# Reading a Binder Interface on a VOC Domain Protein, One Substitution at a Time

## The target and its site

The target is a VOC domain-containing protein, from a large superfamily that includes many metal-dependent enzymes. Its partner here is a small designed protein of 64 residues. Both sequences are numbered from the first residue shown.

Target sequence: MERFIGQISILVKDYDQALDFYIKVLGFELVEDTILSPDKRWVVIRPSHTKGQGCHLLLAKASNPTQEMFVGNQTGGRVFLFLYTNDFNRDYDLLIKNGVEIVRAPSDQSHGKVLVFRDLYGNLWDLIEPK

Starting binder: GIPLPDLYRKLRPLDGKKYRADFYDKDKKDEDGNLIELDYVEVEADDVIEARKKADAEIEERLQ

Computed backbone of the complex, before any changes:
């Protein structure tokens, strides 16, 4: 198969505020931050340092009232993204240290350790360490 | 020179705490339609926000 999803968009209110959260709080890495004009910016991040692998996340500043209504609500109250980790306790401790809201407490499920957290805008993320 | 806000200002991480910033005039393209790079800088910074501040400051000095 010669197709893959390379990038998913996340609506944000402000690029620097979002970068501060996703990089400093969640430990994501910057891929690129390009200012094309005073009103246009291309900001791409990824969950971990892996050579050109995995799905990237494009930060997209909401620019009209319709988009603004979906900031923090891209899936209508369902889990938005599923973040797989190789060390659940490390990432859980990081979330707690940084005051991130835990919506569903850590639990051991048949498929792995899981919790649900809320990002700075209110999107729900599932943190999963698979078995 | 071209004022800083009017430049295309691309910022990418390198290894460690290093970043590369590339600067382009959005109105200058070669025969193939590619932007022509005016200059670039490399900076060390603890985060992307600091990196951008350092790179912008350095390029402003070089272009003025």
């Amino acid at each position: 198969m010669e197709r893959f999803i390379g990038q998913i968009s996340i609506l944000v209110k402000d690029y620097d505020q979002a970068l501060d959260f996703y990089i400093k709080v969640l430990g994501f890495e910057l891929v690129e931050d390009t200012i094309l004009s005073p009103d246009k910016r291309w900001v791409v991040i990824r969950p971990s340092h892996t050579k050109g692998q995995g799905c990237h996340l494009l930060l997209a500043k909401a620019s009209n009232p319709t988009q603004e209504m979906f900031v923090g609500n891209q899936t209508g109250g369902r889990v938005f993204l599923f973040l797989y980790t190789n060390d659940f306790n490390r990432d859980y401790d990081l979330l707690i240290k940084n005051g991130v809201e835990i919506v569903r407490a850590p639990s051991d499920q048949s498929h792995g350790k899981v919790l649900v957290f809320r990002d700075l805008y209110g999107n729900l993320w599932d943190l999963i360490e698979p078995k | 020179g071209i004022p800083l806000p009017d430049l295309y200002r691309k910022l990418r991480p390198l290894d460690g705490k290093k970043y590369r910033a590339d600067f382009y005039d959005k109105d200058k393209k070669d025969e193939d339609g590619n932007l022509i790079e005016l200059d670039y800088v490399e900076v060390e910074a603890d985060d992307v926000i600091e990196a951008r501040k350092k790179a912008d400051a350095e390029i402003e000095e070089r272009l003025q």

The site on the target is a strand running from L30 to L36, flanked by a helix that contributes D16, L19, D20 and I23. The strand mixes two characters: greasy residues (L30, V31, I35, L36) and an acidic pair (E32, D33). R41 lies close by on another strand.

The binder answers with a strand and a helix. Its first strand, Y8 to P13, lies along the target strand, and the backbones of R9 and L11 hydrogen-bond with those of I35 and D33. Its helix brings V48 to L19 and L30, I49 to D16, and R52 to D33, where the arginine side chain forms a salt bridge and also hydrogen-bonds to the backbone. Just before the helix, D47 forms a salt bridge with the target's K24.

Every structure and every verdict below comes from computation, not from a measurement, so each binding effect is a prediction.

Each candidate is built on the parent, meaning the best design so far. Try to answer each question before reading on.

## R12I

Q: Would the binder bind better or worse after R12I, a substitution in the middle of its first strand?

A: Better, by prediction, and I12 joins the parent. R12 lies against the target's E32 without a recorded salt bridge, while I12 makes only slight contact with V31. The contacts shrink, so they don't explain the gain. One inference is that an uncharged, greasy side chain is easier to bury here than arginine.

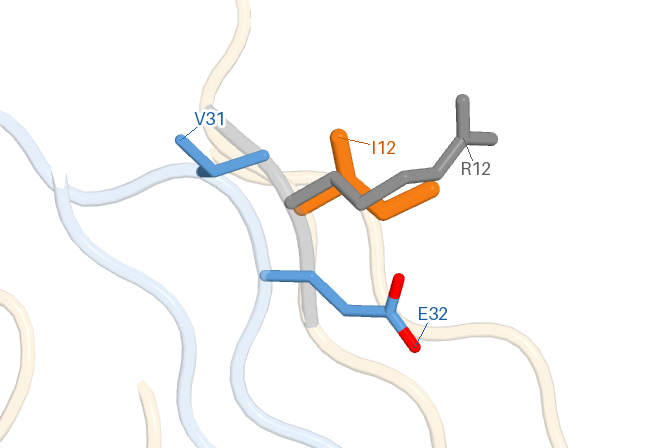
Close-up of R12I, with the old side chain gray, the new one orange, and the target's V31 and E32 blue. The close-ups each come from a single predicted structure, whose polar contacts are dashed; only those that persist from model to model count as bonds in the text.

## P5I, D47N and V48E

Q: Does the variant with P5I, D47N and V48E weaken or strengthen the association of the binder with the target?

A: It is predicted to weaken it, by a large margin, and the parent stands. P5 grazes S37 and P38, D47 pairs with K24, and V48 sits against L19 and L30. With all three changed, the model no longer places the binder reliably, so there are no new contacts to read. E48 would bring a charge to a greasy patch, a plausible contributor, but the three effects can't be separated.

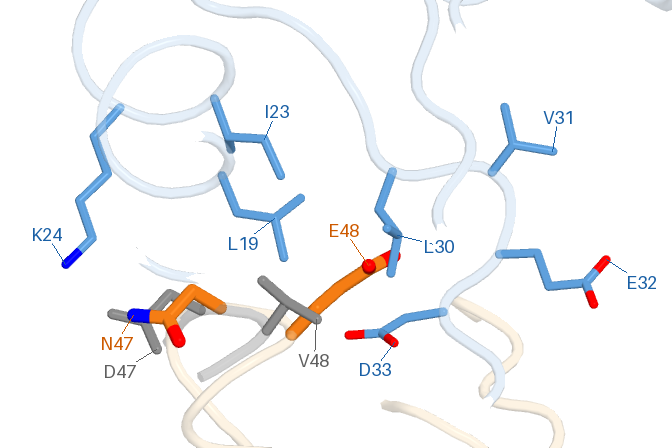
Close-up of V48E and D47N, laid onto the earlier design's pose, with the target's L19, I23, K24, L30, V31, E32 and D33.

## Y8I and D39G

Q: Label the Y8I and D39G variant as gain, loss, or neutral with respect to binding.

A: Gain, as modelled, and both substitutions enter the parent. Y8, early in the first strand, touches T34 and L36; I8 keeps only L36. D39, on the binder's third strand, has no steady target contact before or after. V48 also lets go of L19. A compact greasy residue may suit L36 better than a polar-tipped aromatic ring, but D39G could equally share the credit.

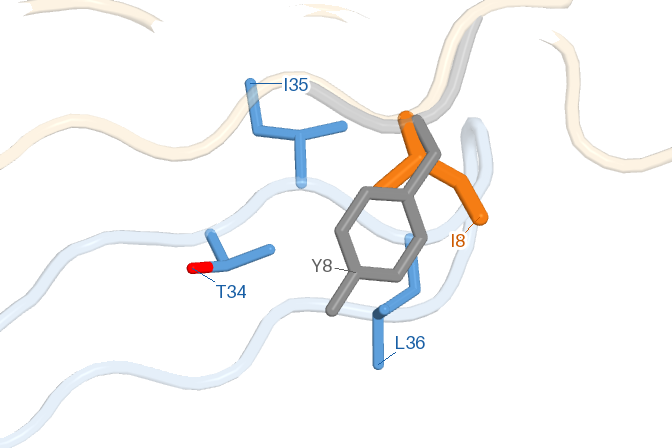
Close-up of Y8I, with the target's T34, I35 and L36.

## L11P, P13E and I49T

Q: Is the variant with L11P, P13E and I49T likely to gain or lose affinity for the target?

A: Likely to lose affinity, and heavily, according to the prediction; the parent is unchanged. L11 pairs with D33 through its backbone, P13 covers L30, and I49 on the helix rests on D16. The modelled complex loses its definition once all three change. Proline has no backbone N–H to offer a hydrogen bond, so P11 may disturb the strand pairing, though P13E and I49T may matter as much.

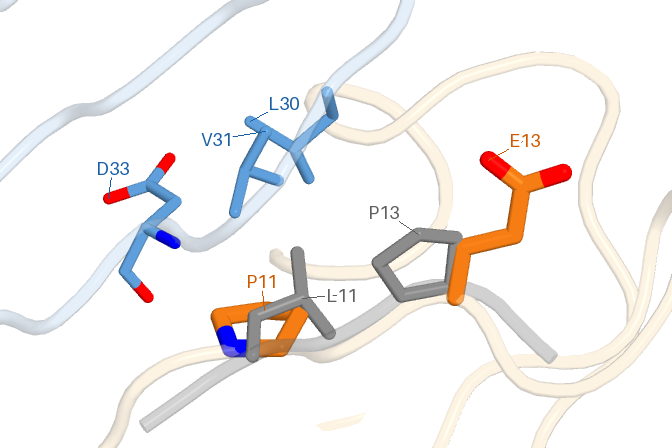
Close-up of L11P and P13E, laid onto the earlier design's pose, with the target's L30, V31 and D33.

## I8Y and P13N

Q: Would the binder bind better or worse after I8Y, which restores the original tyrosine, together with P13N at the end of the same strand?

A: Much worse, the model predicts, so I8 and P13 stay. Y8 still reaches L36, but N13 only brushes L30, where P13 had packed firmly. A polar side chain is probably a poorer partner for that leucine. The result also agrees with the earlier gain from Y8I, but neither substitution is tested alone.

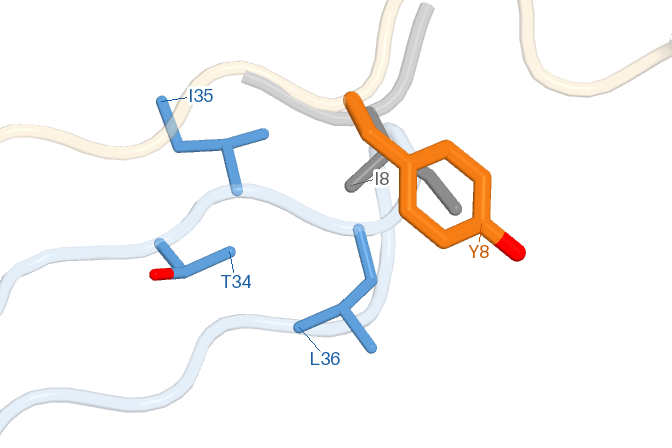
Close-up of I8Y, with the target's T34, I35 and L36.

## I36L

Q: Does the I36L variant, changed in a loop of the binder, weaken or strengthen the association with the target?

A: It does neither; predicted binding is about the same, and the parent keeps I36. This position has no steady contact with the target in either form. Isoleucine and leucine are also alike in size and greasiness, which fits the flat result.

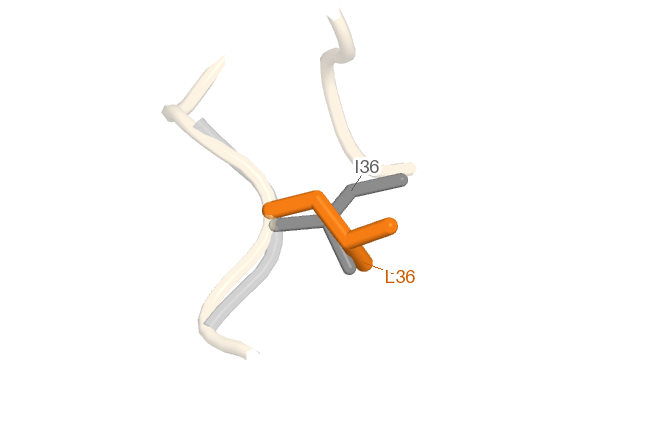
Close-up of I36L, where no target residue is close enough to be drawn.

## P3K, L14I and D47S

Q: Label the variant with P3K, L14I and D47S as gain, loss, or neutral with respect to binding.

A: Gain, by prediction, and all three substitutions are carried forward. Positions 3 and 14 have no steady target contact before or after. D47 gives up its salt bridge with K24, and S47 touches nothing. The contacts therefore don't explain the improvement. They suggest only that the K24 salt bridge is dispensable in this setting.

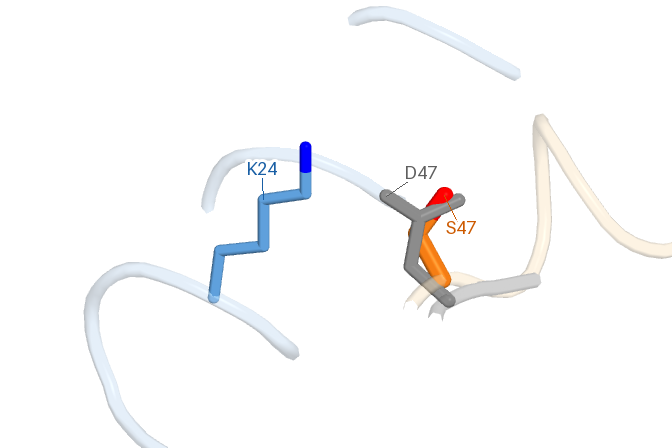
Close-up of D47S, with the target's K24.

## L7W, L11F and I12M

Q: Is the variant with L7W, L11F and I12M, all on the first strand, likely to gain or lose affinity for the target?

A: Likely to lose much of it, in the model's view; the parent holds. W7 grazes I35 just as L7 did. F11 keeps its backbone pairing with D33 and adds contact with L30, while M12 swaps E32 for a light touch on V31. Elsewhere L4, P5 and R9 pick up contacts, but R52 loses its hold on both D33 and I35. The added bulk may have shifted the binder, though no single substitution can be blamed.

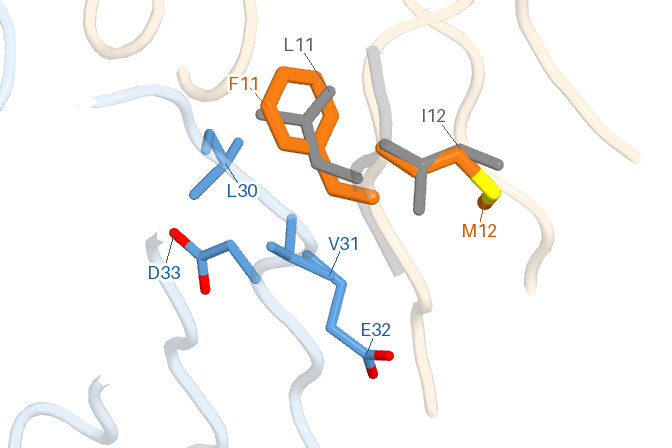
Close-up of L11F and I12M, with the target's L30, V31, E32 and D33.

## L7F and K10R

Q: Would the binder bind better or worse after L7F and K10R?

A: Far worse, as computed, and neither is kept. In the parent, L7 skims I35 and K10 lies along E32 and T34. The changed binder has no dependable modelled position, so its contacts are unknown. K10R keeps the positive charge, so loss of charge can't be the reason; beyond that, the cause stays open.

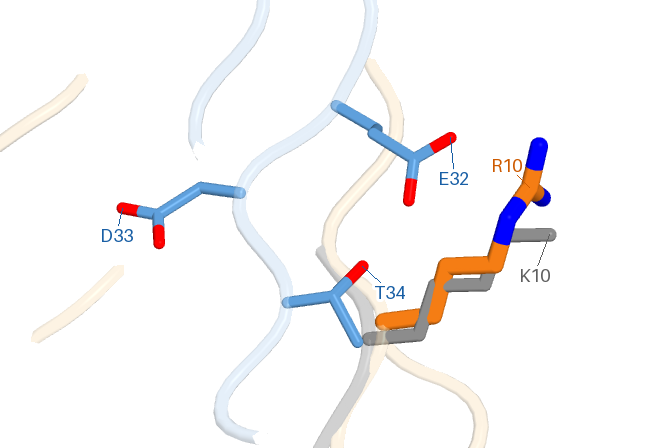
Close-up of K10R, with the target's E32, D33 and T34.

## I12M and R52Y

Q: Does the variant with I12M and R52Y weaken or strengthen the association of the binder with the target?

A: It weakens it greatly, by prediction, and the parent remains. Y52, on the helix, still hydrogen-bonds to the backbone of D33 and touches D33 and I35, but the salt bridge is gone. M12 has only faint contact with V31 and E32, and V48 moves from L30 to L19. Losing the positive charge opposite D33 is a likely contributor, with I12M a possible partner.

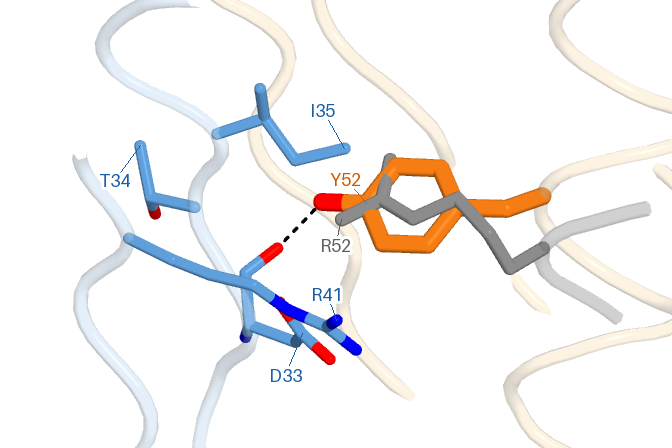
Close-up of R52Y, with the target's D33, T34, I35 and R41.

## I49K and R52E

Q: Label the I49K and R52E variant, with both changes on the binder's helix, as gain, loss, or neutral with respect to binding.

A: Loss, and a large one in the prediction, leaving the parent as it was. I49 sits on D16, and R52 anchors to D33. The model can't settle where this version docks. E52 would set a negative charge near the negative D33, which probably hurts, but I49K changes at the same time.

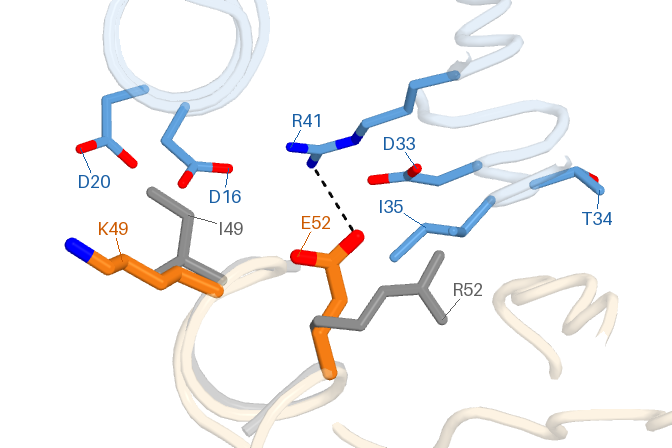
Close-up of R52E and I49K, with the target's D16, D20, D33, T34, I35 and R41.

## R9Y, Y19L and I49V

Q: Is the variant with R9Y, Y19L and I49V likely to gain or lose affinity for the target?

A: Likely to lose a great deal, the model says, so the parent continues. Yet the contacts look healthy. Y9 keeps both the backbone pairing and the packing with I35, L19 on the binder's second strand grazes the target's L30 as Y19 did, and V49 still meets D16. K10 even gains a salt bridge with E32, and V48 reaches the target's L19. Nothing in this list accounts for the drop.

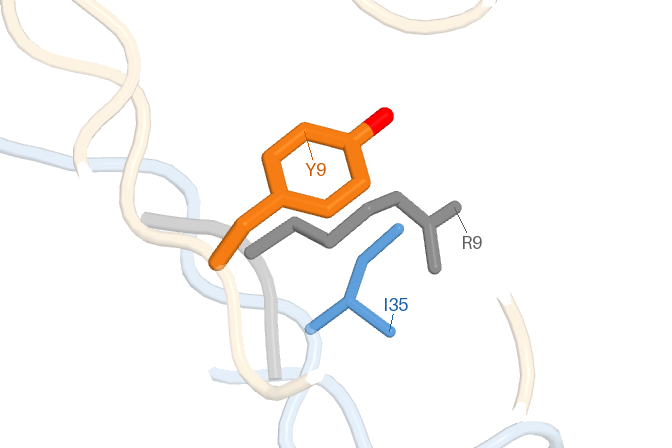
Close-up of R9Y, with the target's I35.

## L11N and R52H

Q: Would the binder bind better or worse after L11N on the strand and R52H on the helix?

A: Much worse, by prediction, and the parent is retained. N11 keeps its backbone pairing with D33 but loses the side-chain packing. H52 hydrogen-bonds to D33 and packs on D33 and I35, without arginine's salt bridge. K10 gains a salt bridge with E32, while I12 leaves that residue. The weaker charge pairing at position 52 is one plausible cause, not separable from L11N.

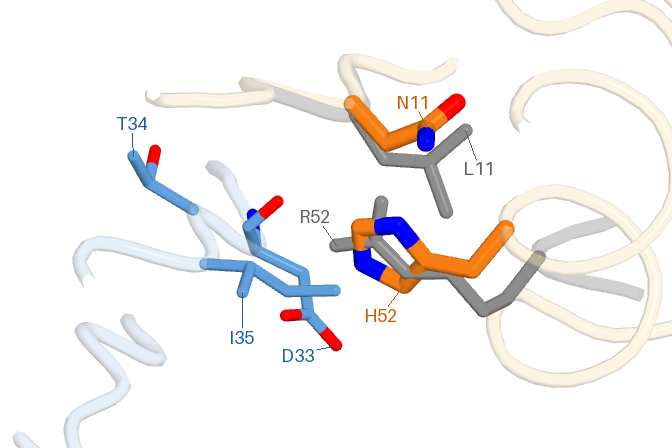
Close-up of R52H and L11N, with the target's D33, T34 and I35.

## V48F

Q: Does the V48F variant, changed on the face of the helix, weaken or strengthen the association of the binder with the target?

A: It weakens it strongly, in the model, and V48 stays in the parent. V48 packs on L30; F48 turns to L19 and I23 instead, and I12 loses its contact with E32. This substitution is tested alone, so the predicted loss belongs to it. The ring is greasy enough for the site, so its extra size is the likelier problem.

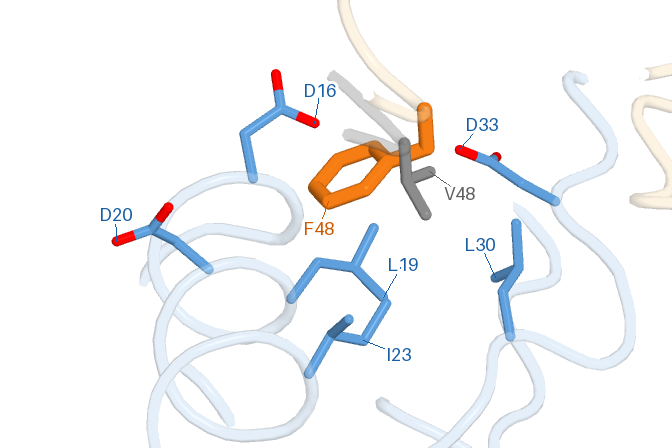
Close-up of V48F, with the target's D16, L19, D20, I23, L30 and D33.

## L11F and P13Y

Q: Label the L11F and P13Y variant as gain, loss, or neutral with respect to binding.

A: Loss, predicted to be large; the parent is untouched. F11 keeps its pairing with D33 and adds L30, which Y13 also covers. Meanwhile R52 gains a salt bridge with D16 but gives up its hydrogen bond to the backbone of D33 and its packing on I35. Two bulky rings near L30 may disturb the helix's grip, though neither is tested separately here.

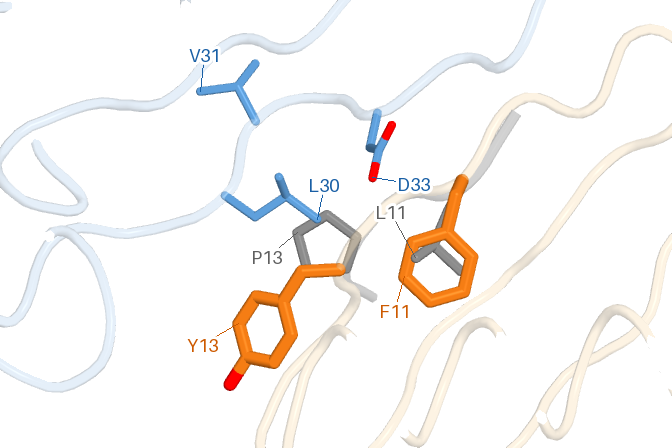
Close-up of L11F and P13Y, with the target's L30, V31 and D33.

## L11R

Q: Is the L11R variant likely to gain or lose affinity for the target?

A: Likely to lose affinity, plainly though less drastically than many others, by prediction. The parent keeps L11. R11 retains the backbone pairing and adds its own salt bridge with D33, but it also sits near the positive R41. R52 drops its salt bridge and hydrogen bond at D33 and turns to D16. Two arginines competing for one acid would explain why the new salt bridge brings no net benefit.

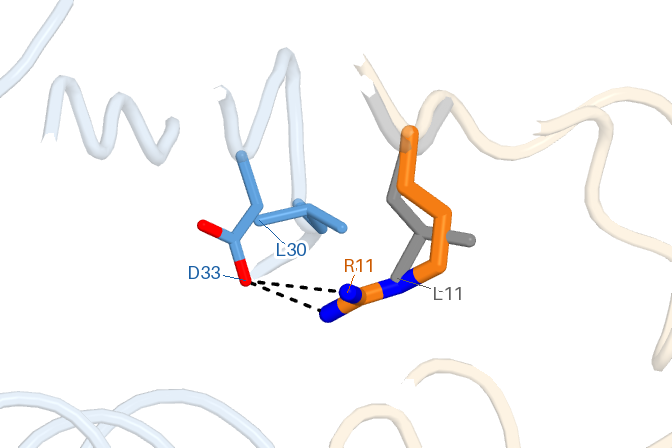
Close-up of L11R, with the target's L30 and D33.

## R9T and K10L

Q: Would the binder bind better or worse after R9T and K10L, neighbors on the first strand?

A: Far worse, the prediction says, and the parent keeps both original residues. R9 packs on I35 and K10 on E32 and T34. After the change, the computed docking is too uncertain to read. K10L removes a positive charge facing E32, a reasonable suspect, but R9T also trims a long side chain.

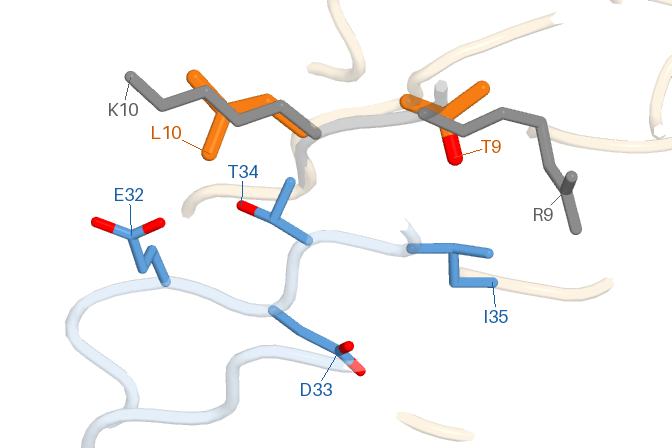
Close-up of K10L and R9T, with the target's E32, D33, T34 and I35.

## D32N and E61K

Q: Does the variant with D32N, in a binder loop, and E61K, late in the helix, weaken or strengthen the association with the target?

A: It does neither; predicted binding is roughly level, and the parent is kept. Neither position has steady contact with the target, before or after. Changing charge this far from the interface appears to matter little.

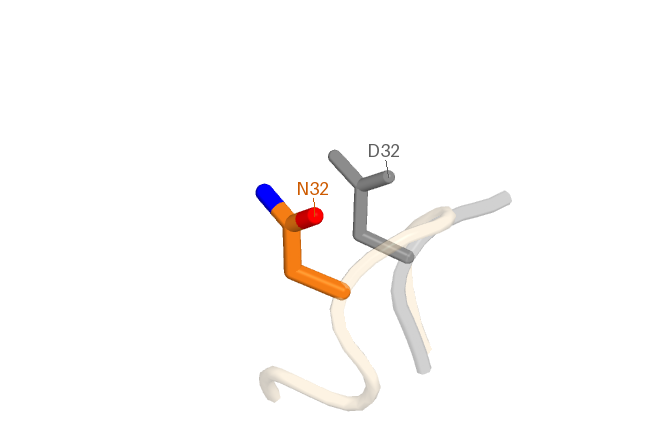
Close-up of D32N, where no target residue is close enough to be drawn.

## P5F and K10E

Q: Label the P5F and K10E variant as gain, loss, or neutral with respect to binding.

A: Loss, again a large one by prediction, and the parent stands. P5 just reaches P38, while K10 covers E32 and T34. The altered binder has no pose worth trusting. E10 would face E32 with a like charge, which is probably unfavorable, though P5F may contribute.

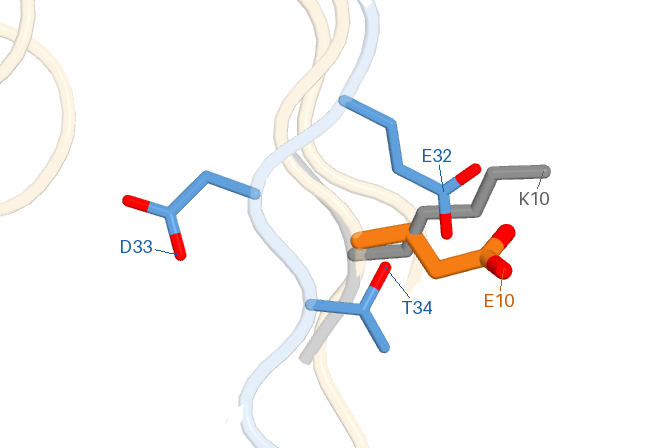
Close-up of K10E, laid onto the earlier design's pose, with the target's E32, D33 and T34.

## The best design

The best design carries P3K, Y8I, R12I, L14I, D39G and D47S. It is predicted to bind far better than the starting binder, with a confidently modelled interface.

Final binder: GIKLPDLIRKLIPIDGKKYRADFYDKDKKDEDGNLIELGYVEVEADSVIEARKKADAEIEERLQ

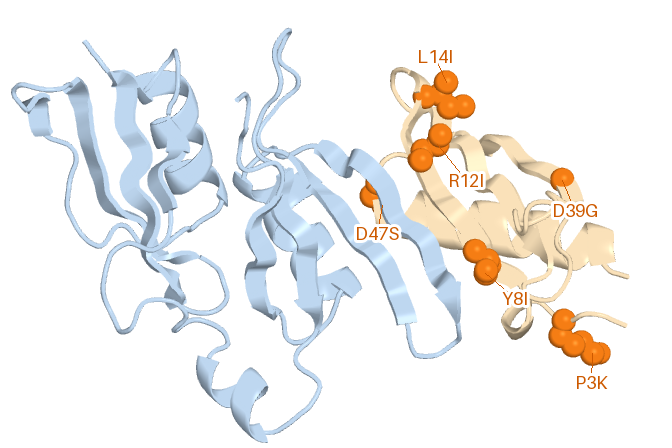
The whole final complex, with the target pale blue, the binder pale orange, and the side chains that differ from the start shown as orange spheres.

## What this target wants from a binder

The predictions favor a strand laid along L30 to L36 of the target, backed by a helix that reaches D16, L30 and D33.

On the strand, position 8 seems to want a compact greasy residue against L36; isoleucine is favored over tyrosine, though never in isolation. Position 12 favors isoleucine over arginine, the clearest gain from a single substitution. Position 11 favors leucine: arginine alone is worse, and proline, phenylalanine and asparagine appear only in losing groups. Proline at 13 covers L30, and its replacements (glutamate, asparagine, tyrosine) also fare badly in company. R9 and K10 are best kept. Even K10R sits in a losing pair, so positive charge alone may not be enough at position 10.

On the helix, position 48 wants something small and greasy; phenylalanine is predicted to be costly by itself. R52 looks like the anchor, joining D33 by charge and hydrogen bonding, and tyrosine, glutamate and histidine all fall in losing pairs. I49 is best left against D16, with the same caution about grouped changes.

The predictions advise against adding bulk at position 48, placing a second arginine beside D33, or assuming that more contacts mean tighter binding. The salt bridge to K24 seems expendable. Positions away from the interface tolerate change: I36L alone, and D32N with E61K, leave predicted binding about level.